Target, a bacterial four helix bundle protein: MPYQSFKELRVWKEARDLAIKLYKETADGRFSKDFGLRDQVRRSAVSVASNIAEGYERNSTKDFVRFLLVAKGSLSELRTQLEIAHGVGYIEKKAFNGLDDQCTKIGAMLTRLIKARSSHSPIHPFTDSPERERLPEERP

Starting binder, a nanobody: EVQLVESGGGLVQPGRSLTLSCAASGFTISSYVMGWYRQAPGKQRELVAAIVGSFIFYADSVKGRFTISRDNAKNSIYLQMNSLRPEDTALYYCAALSYTGSNEYWGQGTQVTVSS

Folding the sequences together gives this model.
């Protein structure tokens, strides 16, 4: 088996980092006291990373795209929840812009991955970190 | 009970149009990845179009010709198929995927045949 895991995928790393950041952003202040929105944000953020990982672990192009579409859904929910959190004053504009920019980057990566895997392209799962010689994304 | 019921299939000439409908019951479609899949004889089932939140996906083979849409009030999705080609001939399925990816629901399918 030539692969380390989904942990080598750039889009997974970005989603993981976003989820960690959101746990920190929701850990204190008024945001931490809004259990409903806090828990929704945390669940949506984790779901993005989790669905990328689940899709990568499946040995089927059809399954991978399916889980990436679910990750897109979770990301869209998260972006909406962050807009609300910013609108009610839980997240300041600078922090919100950084989070929203990161969501935009992850969304673009997901879209590219979905298109690449749906076009019958002979593209192997890629990572953006050093790894075994069988994974081409070792170079980015 | 969860049900997905497809309709609107039929026999049409190349270049013509069809609209497929999928009515869902037992769940609210706005919280699922809703999609159309197709399976031609001797081929694997393939994703044709999907809608999740505000995101819409089309397979390259149908992009520009097919349009997926959603009507939350009728708890239904649709597939407008324009400029149909013989290679679009397939059994078309409606599908719903939960955001965890662990639950998926499928309809029985509706046949689309494009032939001279």
């Amino acid at each position: 088996m030539p692969y380390q895991s989904f942990k080598e995928l750039r889009v997974w790393k970005e989603a993981r980092d976003l989820a960690i950041k959101l746990y920190k952003e929701t850990a204190d202040g008024r945001f931490s006291k809004d259990f409903g929105l806090r828990d929704q944000v945390r669940r949506s953020a984790v779901s993005v990373a989790s669905n990328i990982a689940e899709g990568y672990e499946r040995n089927s192009t059809k399954d991978f795209v399916r889980f990436l579409l679910v990750a897109k859904g979770s990301l869209s929910e998260l972006r909406t929840q962050l807009e609300i959190a910013h609108g009610v004053g839980y997240i300041e504009k600078k922090a919100f812009n950084g989070l929203d920019d990161q969501c935009t980057k992850i969304g673009a990566m997901l879209t590219r991955l979905i298109k690449a895997r749906s076009s019958h392209s002979p593209i192997h799962p890629f990572t953006d970190s050093p790894e075994r010689e069988r994974l081409p994304e070792e170079r980015p | 009970e969860v049900q997905l019921v497809e309709s609107g299939g039929g026999l049409v000439q190349p270049g013509r149009s069809l609209t497929l409908s999928c009515a869902a019951s037992g769940f609210t479609i706005s919280s699922y990845v809703m999609g159309w899949y197709r399976q031609a004889p001797g081929k694997q089932r393939e994703l044709v179009a999907a809608i999740v939140g505000s995101f819409i996906f089309y397979a390259d083979s149908v992009k520009g010709r097919f349009t997926i849409s959603r009507d939350n009030a009728k708890n239904s999705i649709y597939l407008q198929m324009n400029s149909l080609r013989p290679e679009d001939t397939a059994l078309y399925y409606c599908a719903a995927l939960s955001y965890t990816g662990s639950n998926e629901y499928w309809g029985q399918g509706t046949q689309v045949t494009v032939s001279s």

The site is largely helical. Target Leu69 and Val70 form a hydrophobic patch, with the charged Arg66, Lys72, Glu77 and Lys115 around it. In the starting binder, Val33 of CDR1 and Ala50 and Phe55 of CDR2 gather around target Leu69, while CDR3 reaches target Arg66 and Val70.

Numbering runs sequentially along each chain and follows no antibody scheme. Every replacement is made in the binder, and each mutant is compared with the parent sequence, the best design up to that point. All structures and binding effects are computed estimates that still need experimental confirmation.

## Mutant 1

The outcome of valine 52 to tyrosine is a large loss in predicted engagement. In CDR2, Val52 only grazes target Leu69 and Gly73, and with tyrosine no reliable complex emerges. A bulky ring may not fit so close to the helix. The parent sequence stands.

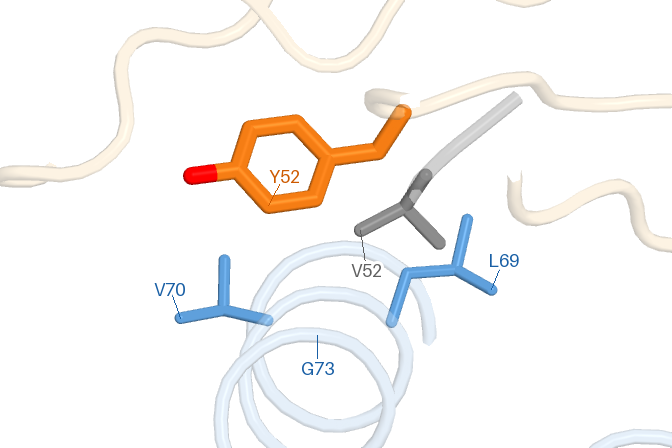
Valine 52 to tyrosine, with the old side chain gray, the new one orange, and target Leu69, Val70 and Gly73 blue. Dashes in these pictures mark polar contacts in a single prediction; the text counts only contacts that most of the models share.

## Mutant 2

Glutamate 104 to aspartate flags predicted affinity as up. In CDR3, Glu104 forms a salt bridge with target Arg66, whereas Asp104 pairs with both Arg66 and Lys62. The shorter side chain seems to place its charge better between the two.

The binder also shifts, bringing its framework Asp60 into a salt bridge with target Lys115 and its Val52 against target Leu69, at the cost of some packing on target Val70, Gly73 and Ser118. This mutant becomes the parent sequence.

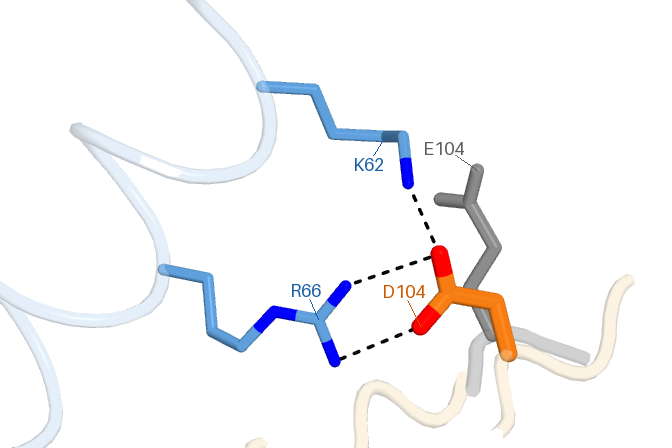
Glutamate 104 to aspartate beside target Lys62 and Arg66, with the old binder laid onto the new pose.

## Mutant 3

The binder is altered by tyrosine 99 to leucine, and its modelled grip loosens sharply. Tyr99 in CDR3 rests on target Val70, while the mutant cannot be placed with confidence. Leucine is hydrophobic too, so reach or shape probably matters here. Tyr99 stays.

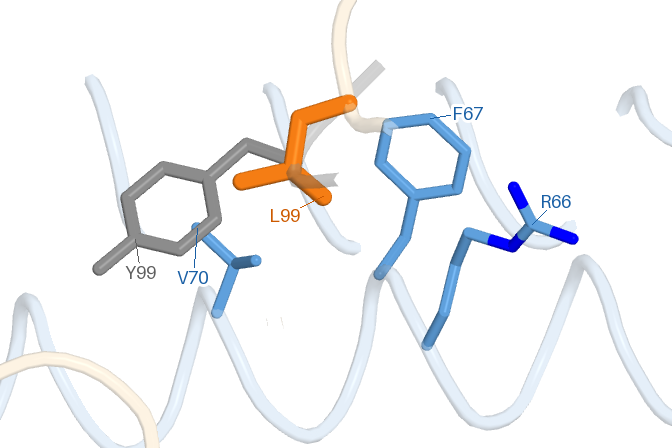
Tyrosine 99 to leucine, with target Arg66, Phe67 and Val70.

## Mutant 4

Together, valine 33 to threonine, valine 52 to threonine and tyrosine 99 to arginine leave predicted engagement about the same. Thr33 keeps the contact with target Leu69 and adds Val70. Thr52 lies against target Leu69 and Gly73, as valine does, and also hydrogen bonds to their backbone. Arg99 still covers target Val70, adding a salt bridge to target Glu77 and a backbone hydrogen bond to target Asn51.

The pose moves, and some packing is traded away, including that of binder Ala50 on target Leu69. Such losses, or the cost of stripping water from polar groups, may offset the new bonds. None of the replacements is kept.

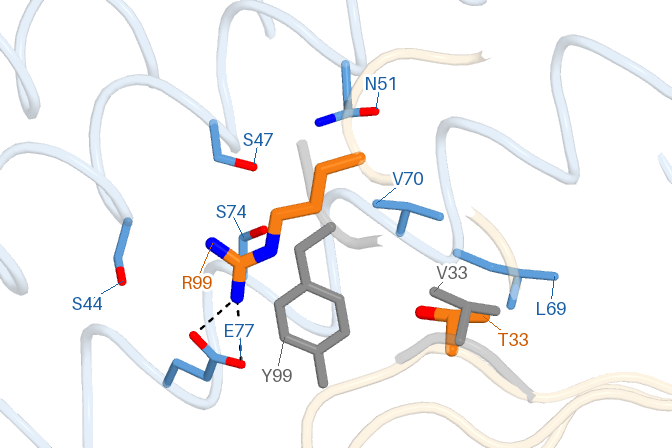
Tyrosine 99 to arginine and valine 33 to threonine near target Asn51, Leu69, Val70 and Glu77, with the old binder laid onto the new pose.

## Mutant 5

For glycine 101 to serine, predicted affinity is down. Gly101 in CDR3 brushes target Arg58, Arg66 and Phe67, but serine holds no lasting contact. The binder shifts, gaining some packing while its Ala50 and Val52 come off target Leu69. Glycine may permit a loop shape that serine disfavors, and it is retained.

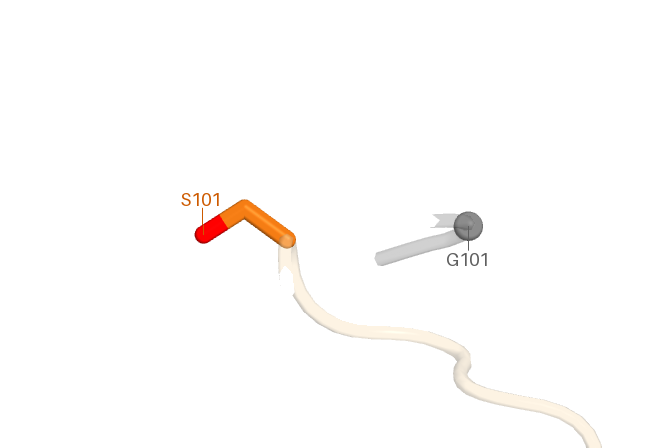
Glycine 101 to serine, with the old binder laid onto the new pose and no target residue near enough to draw.

## Mutant 6

Changing phenylalanine 55 to aspartate greatly loosens the predicted grip. The CDR2 ring lies against target Leu69 and Lys72, and without it no dependable pose is found. Aspartate could in principle pair with the lysine, but covering nonpolar surface appears to matter more. The replacement is dropped.

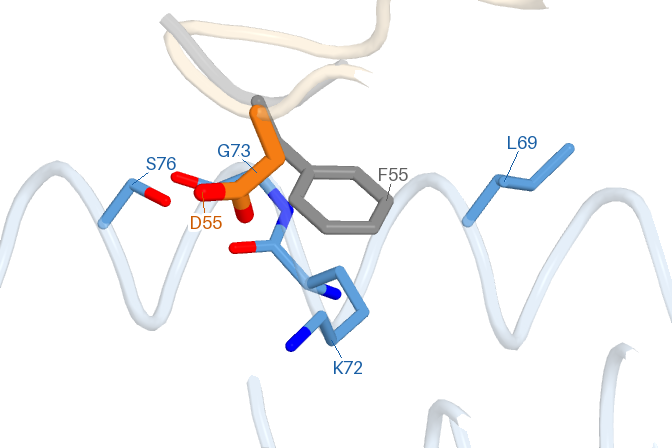
Phenylalanine 55 to aspartate, laid onto the parent pose near target Leu69 and Lys72.

## Mutant 7

The outcome of valine 52 to threonine alone is a large loss in computed engagement. Valine's packing on target Leu69 and Gly73 gives way to an uncertain pose. The two side chains are similar in size, which points to the cost of burying a hydroxyl. Mutant 4 tolerates the same threonine, perhaps because its other replacements support a pose that satisfies this group. Val52 stays.

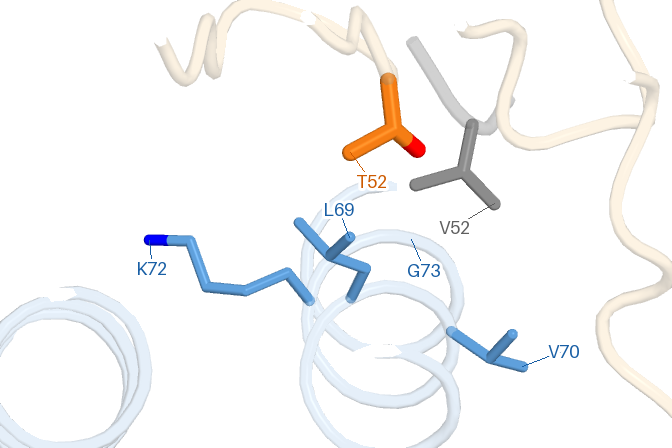
Valine 52 to threonine, with target Leu69, Val70, Lys72 and Gly73.

## Mutant 8

With phenylalanine 55 to leucine, tyrosine 58 to tryptophan and asparagine 103 to aspartate, predicted affinity is far down, and the complex is poorly defined. In the parent sequence, Tyr58 and Asn103 only skim target Lys115 and Arg66, respectively. Losing the ring against target Leu69 and Lys72 is thus a plausible cause, though it is not isolated. The set is discarded.

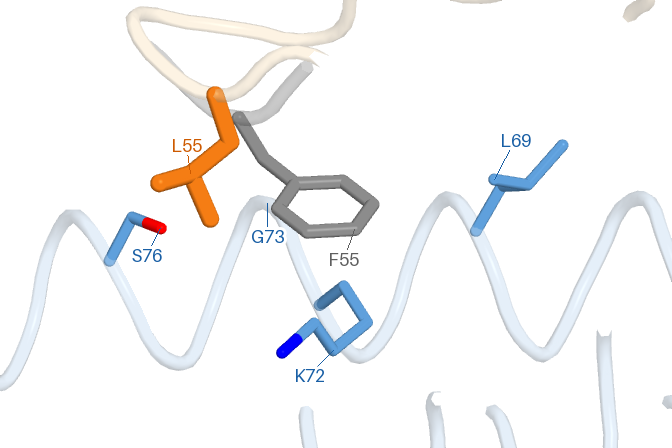
Phenylalanine 55 to leucine, laid onto the parent pose beside target Leu69 and Lys72.

## Mutant 9

The binder takes valine 33 to leucine, tyrosine 99 to leucine and glycine 101 to asparagine, and its expected grip weakens greatly. Val33 and Tyr99 normally cover target Leu69 and Val70, but this mutant has no credible placement. Leu99 is damaging alone in mutant 3 and could suffice here, leaving the other effects unknown. Nothing carries forward.

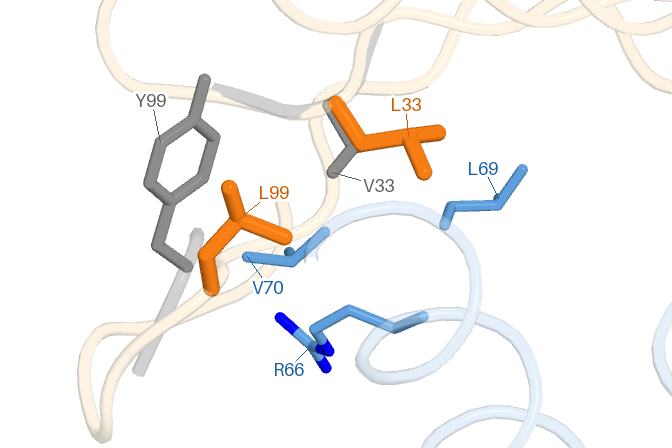
Valine 33 to leucine and tyrosine 99 to leucine, laid onto the parent pose by target Arg66, Leu69 and Val70.

## Mutant 10

The outcome of valine 52 to isoleucine, serine 54 to leucine and tyrosine 58 to phenylalanine is a steep fall in predicted engagement. Of these CDR2 residues, Val52 sits against target Leu69 and Gly73, while Ser54 and Tyr58 hardly reach target Ser76 and Lys115. Added bulk may crowd the helix, but without a trustworthy pose the cause stays open. The parent sequence is unchanged.

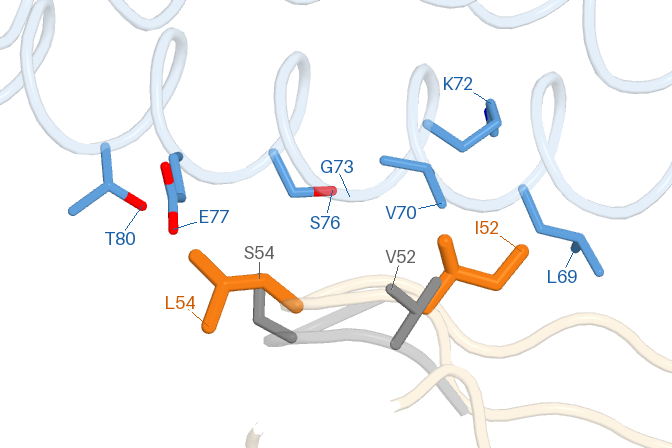
Valine 52 to isoleucine and serine 54 to leucine, laid onto the parent pose near target Leu69, Gly73 and Ser76.

## Mutant 11

Glycine 53 to lysine flags computed affinity as up. Gly53 in CDR2 has no stable contact. Lys53 extends across target Gly73, hydrogen bonds to target Ser74, and forms a salt bridge with target Glu77 while also packing against it. The gain likely comes from a long side chain that offers both nonpolar contact and a complementary charge at its tip. Lys53 joins Asp104 in the parent sequence.

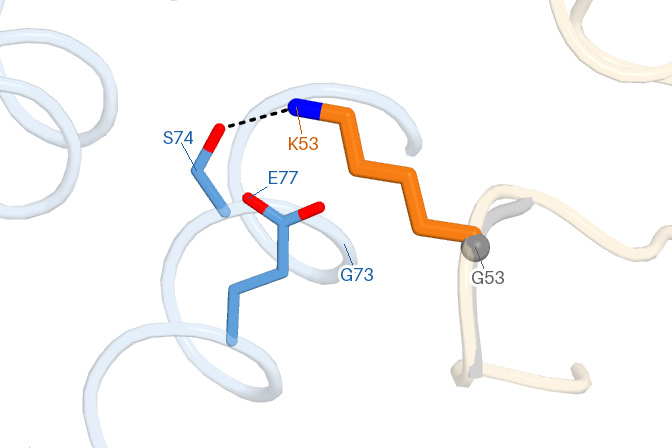
Glycine 53 to lysine, with target Gly73, Ser74 and Glu77.

## Mutant 12

The binder is altered by alanine 50 to methionine, and its predicted grip becomes much looser. The methyl group of Ala50 in CDR2 meets target Leu69, while methionine yields no convincing complex. There is probably little room for a longer side chain. Ala50 stays.

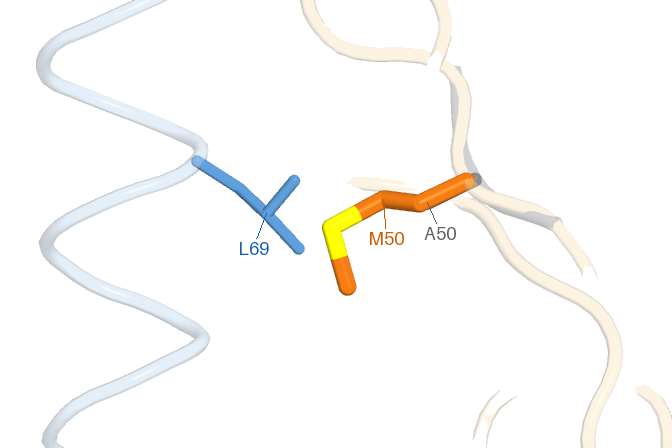
Alanine 50 to methionine, laid onto the parent pose beside target Leu69.

## Mutant 13

Valine 52 to glutamine brings a large loss in modelled engagement. Valine contacts target Leu69, and the mutant finds no reliable fit. Glutamine is longer and polar, so the result again suggests a preference for a compact nonpolar group. It is not kept.

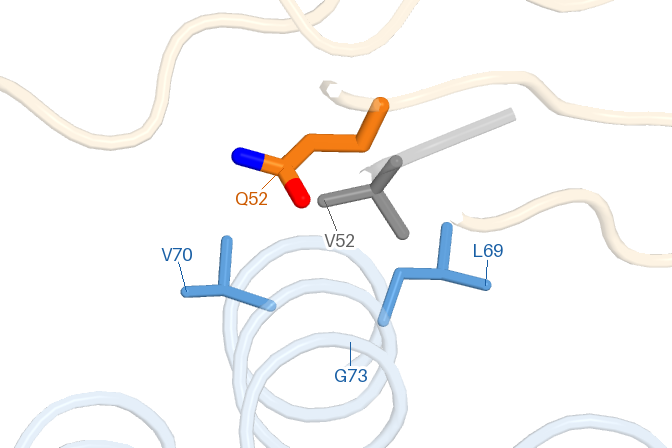
Valine 52 to glutamine, with target Leu69, Val70 and Gly73.

## Mutant 14

For isoleucine 29 to valine, phenylalanine 55 to tyrosine and tyrosine 99 to phenylalanine, predicted affinity is up. Position 29 in CDR1 makes no persistent target contact either way. Tyr55 keeps the packing on target Leu69 and Lys72, and Phe99 keeps that on target Val70. These unchanged contacts do not explain the gain, and no single replacement can be credited. All three enter the parent sequence.

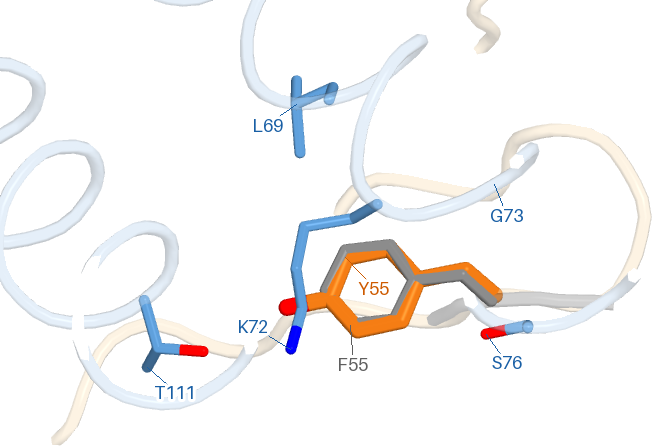
Phenylalanine 55 to tyrosine, with target Leu69, Lys72, Ser76 and Thr111.

## Mutant 15

The binder takes serine 98 to tyrosine, phenylalanine 99 to tryptophan and aspartate 104 to isoleucine, and its computed grip slackens severely. In the parent CDR3, the Ser98 backbone hydrogen bonds to target Arg66 and Phe99 covers target Val70. Asp104 bridges target Lys62 and Arg66, despite the nearby like charge of target Asp63.

The mutant's pose is unresolved. Isoleucine cannot form those salt bridges and the larger rings may crowd the loop, but these effects cannot be separated. The parent sequence stands.

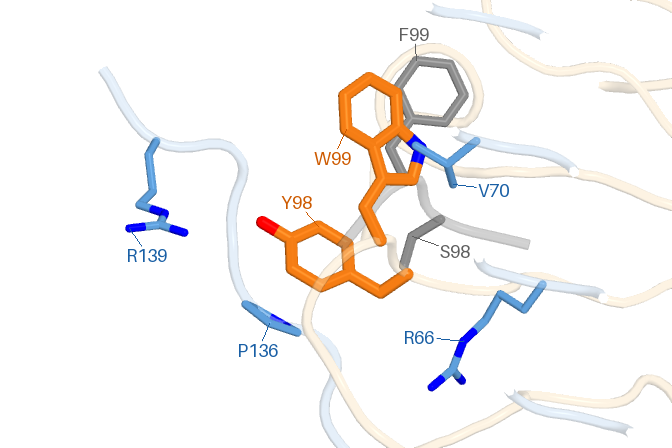
Phenylalanine 99 to tryptophan and serine 98 to tyrosine, near target Arg66 and Val70.

## Mutant 16

The outcome of valine 33 to isoleucine is a loss in predicted engagement. Val33 touches target Leu69, and isoleucine additionally reaches target Arg66 and Val70. However, binder Leu97 loses its packing on that arginine, and binder Asp104 loses its salt bridge to target Lys62, though it also escapes target Asp63. The extra bulk in CDR1 seems to disturb more valuable CDR3 contacts. Val33 stays.

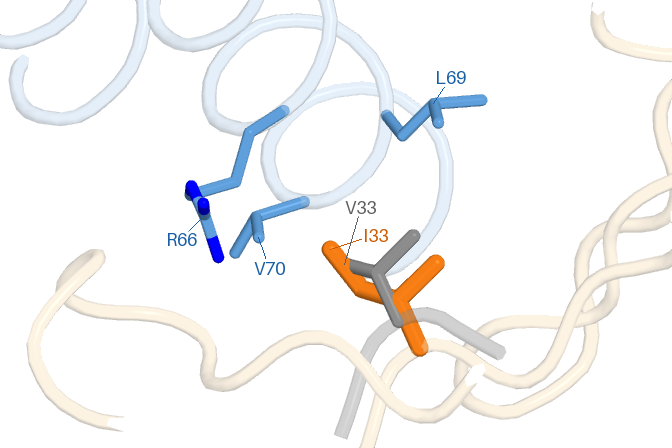
Valine 33 to isoleucine, with target Arg66, Leu69 and Val70.

## Mutant 17

Threonine 100 to aspartate, serine 102 to glycine and asparagine 103 to aspartate flag predicted affinity as down. The backbone hydrogen bond from Thr100 to target Arg58 disappears, as do the faint contacts of positions 102 and 103 with target Arg66. The pose shifts and binder Phe99 gains target Phe67, apparently too little to compensate. The set is dropped.

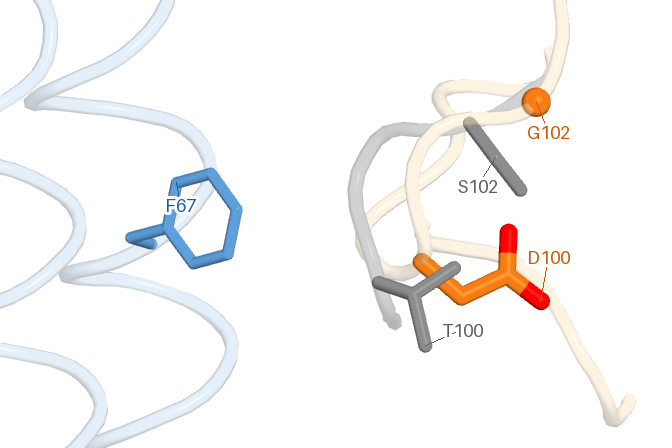
Threonine 100 to aspartate and serine 102 to glycine, with target Phe67.

## Best design

Final sequence: EVQLVESGGGLVQPGRSLTLSCAASGFTVSSYVMGWYRQAPGKQRELVAAIVKSYIFYADSVKGRFTISRDNAKNSIYLQMNSLRPEDTALYYCAALSFTGSNDYWGQGTQVTVSS

Mutant 14 is the best of the series, with predicted binding far better than the start. It carries Val29, Lys53, Tyr55, Phe99 and Asp104.

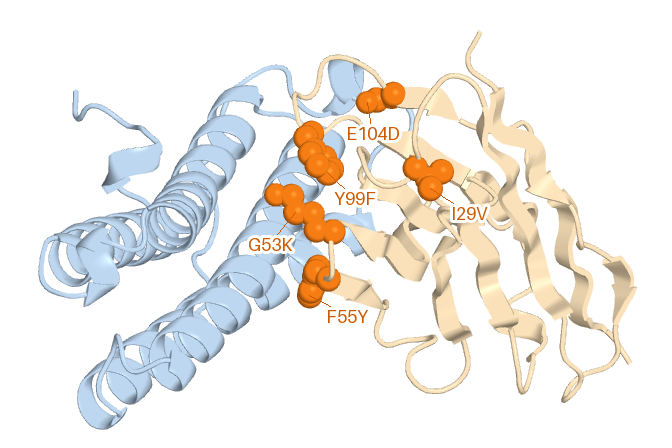
The final complex, with the target pale blue, the binder pale orange, and side chains that differ from the start as orange spheres.

## What the target favors

The predictions favor a closely fitted hydrophobic center. Target Leu69 is best met by compact binder residues, Val33, Ala50 and Val52, alongside the rings of Tyr55 and Phe57. Target Val70 suits phenylalanine or tyrosine at binder position 99.

Around that center they favor complementary charges: binder Lys53 for target Glu77, and binder Asp104 for target Lys62 and Arg66. The final model also pairs binder Asp60 with target Lys115, and the CDR3 backbone at Ser98 and Thr100 with target Arg66 and Arg58.

They disfavor extra bulk at binder positions 33, 50 and 52, a polar replacement made alone at 52, aspartate at 55, leucine at 99 and serine at 101. An added contact appears most useful when it leaves the existing packing and salt bridges intact.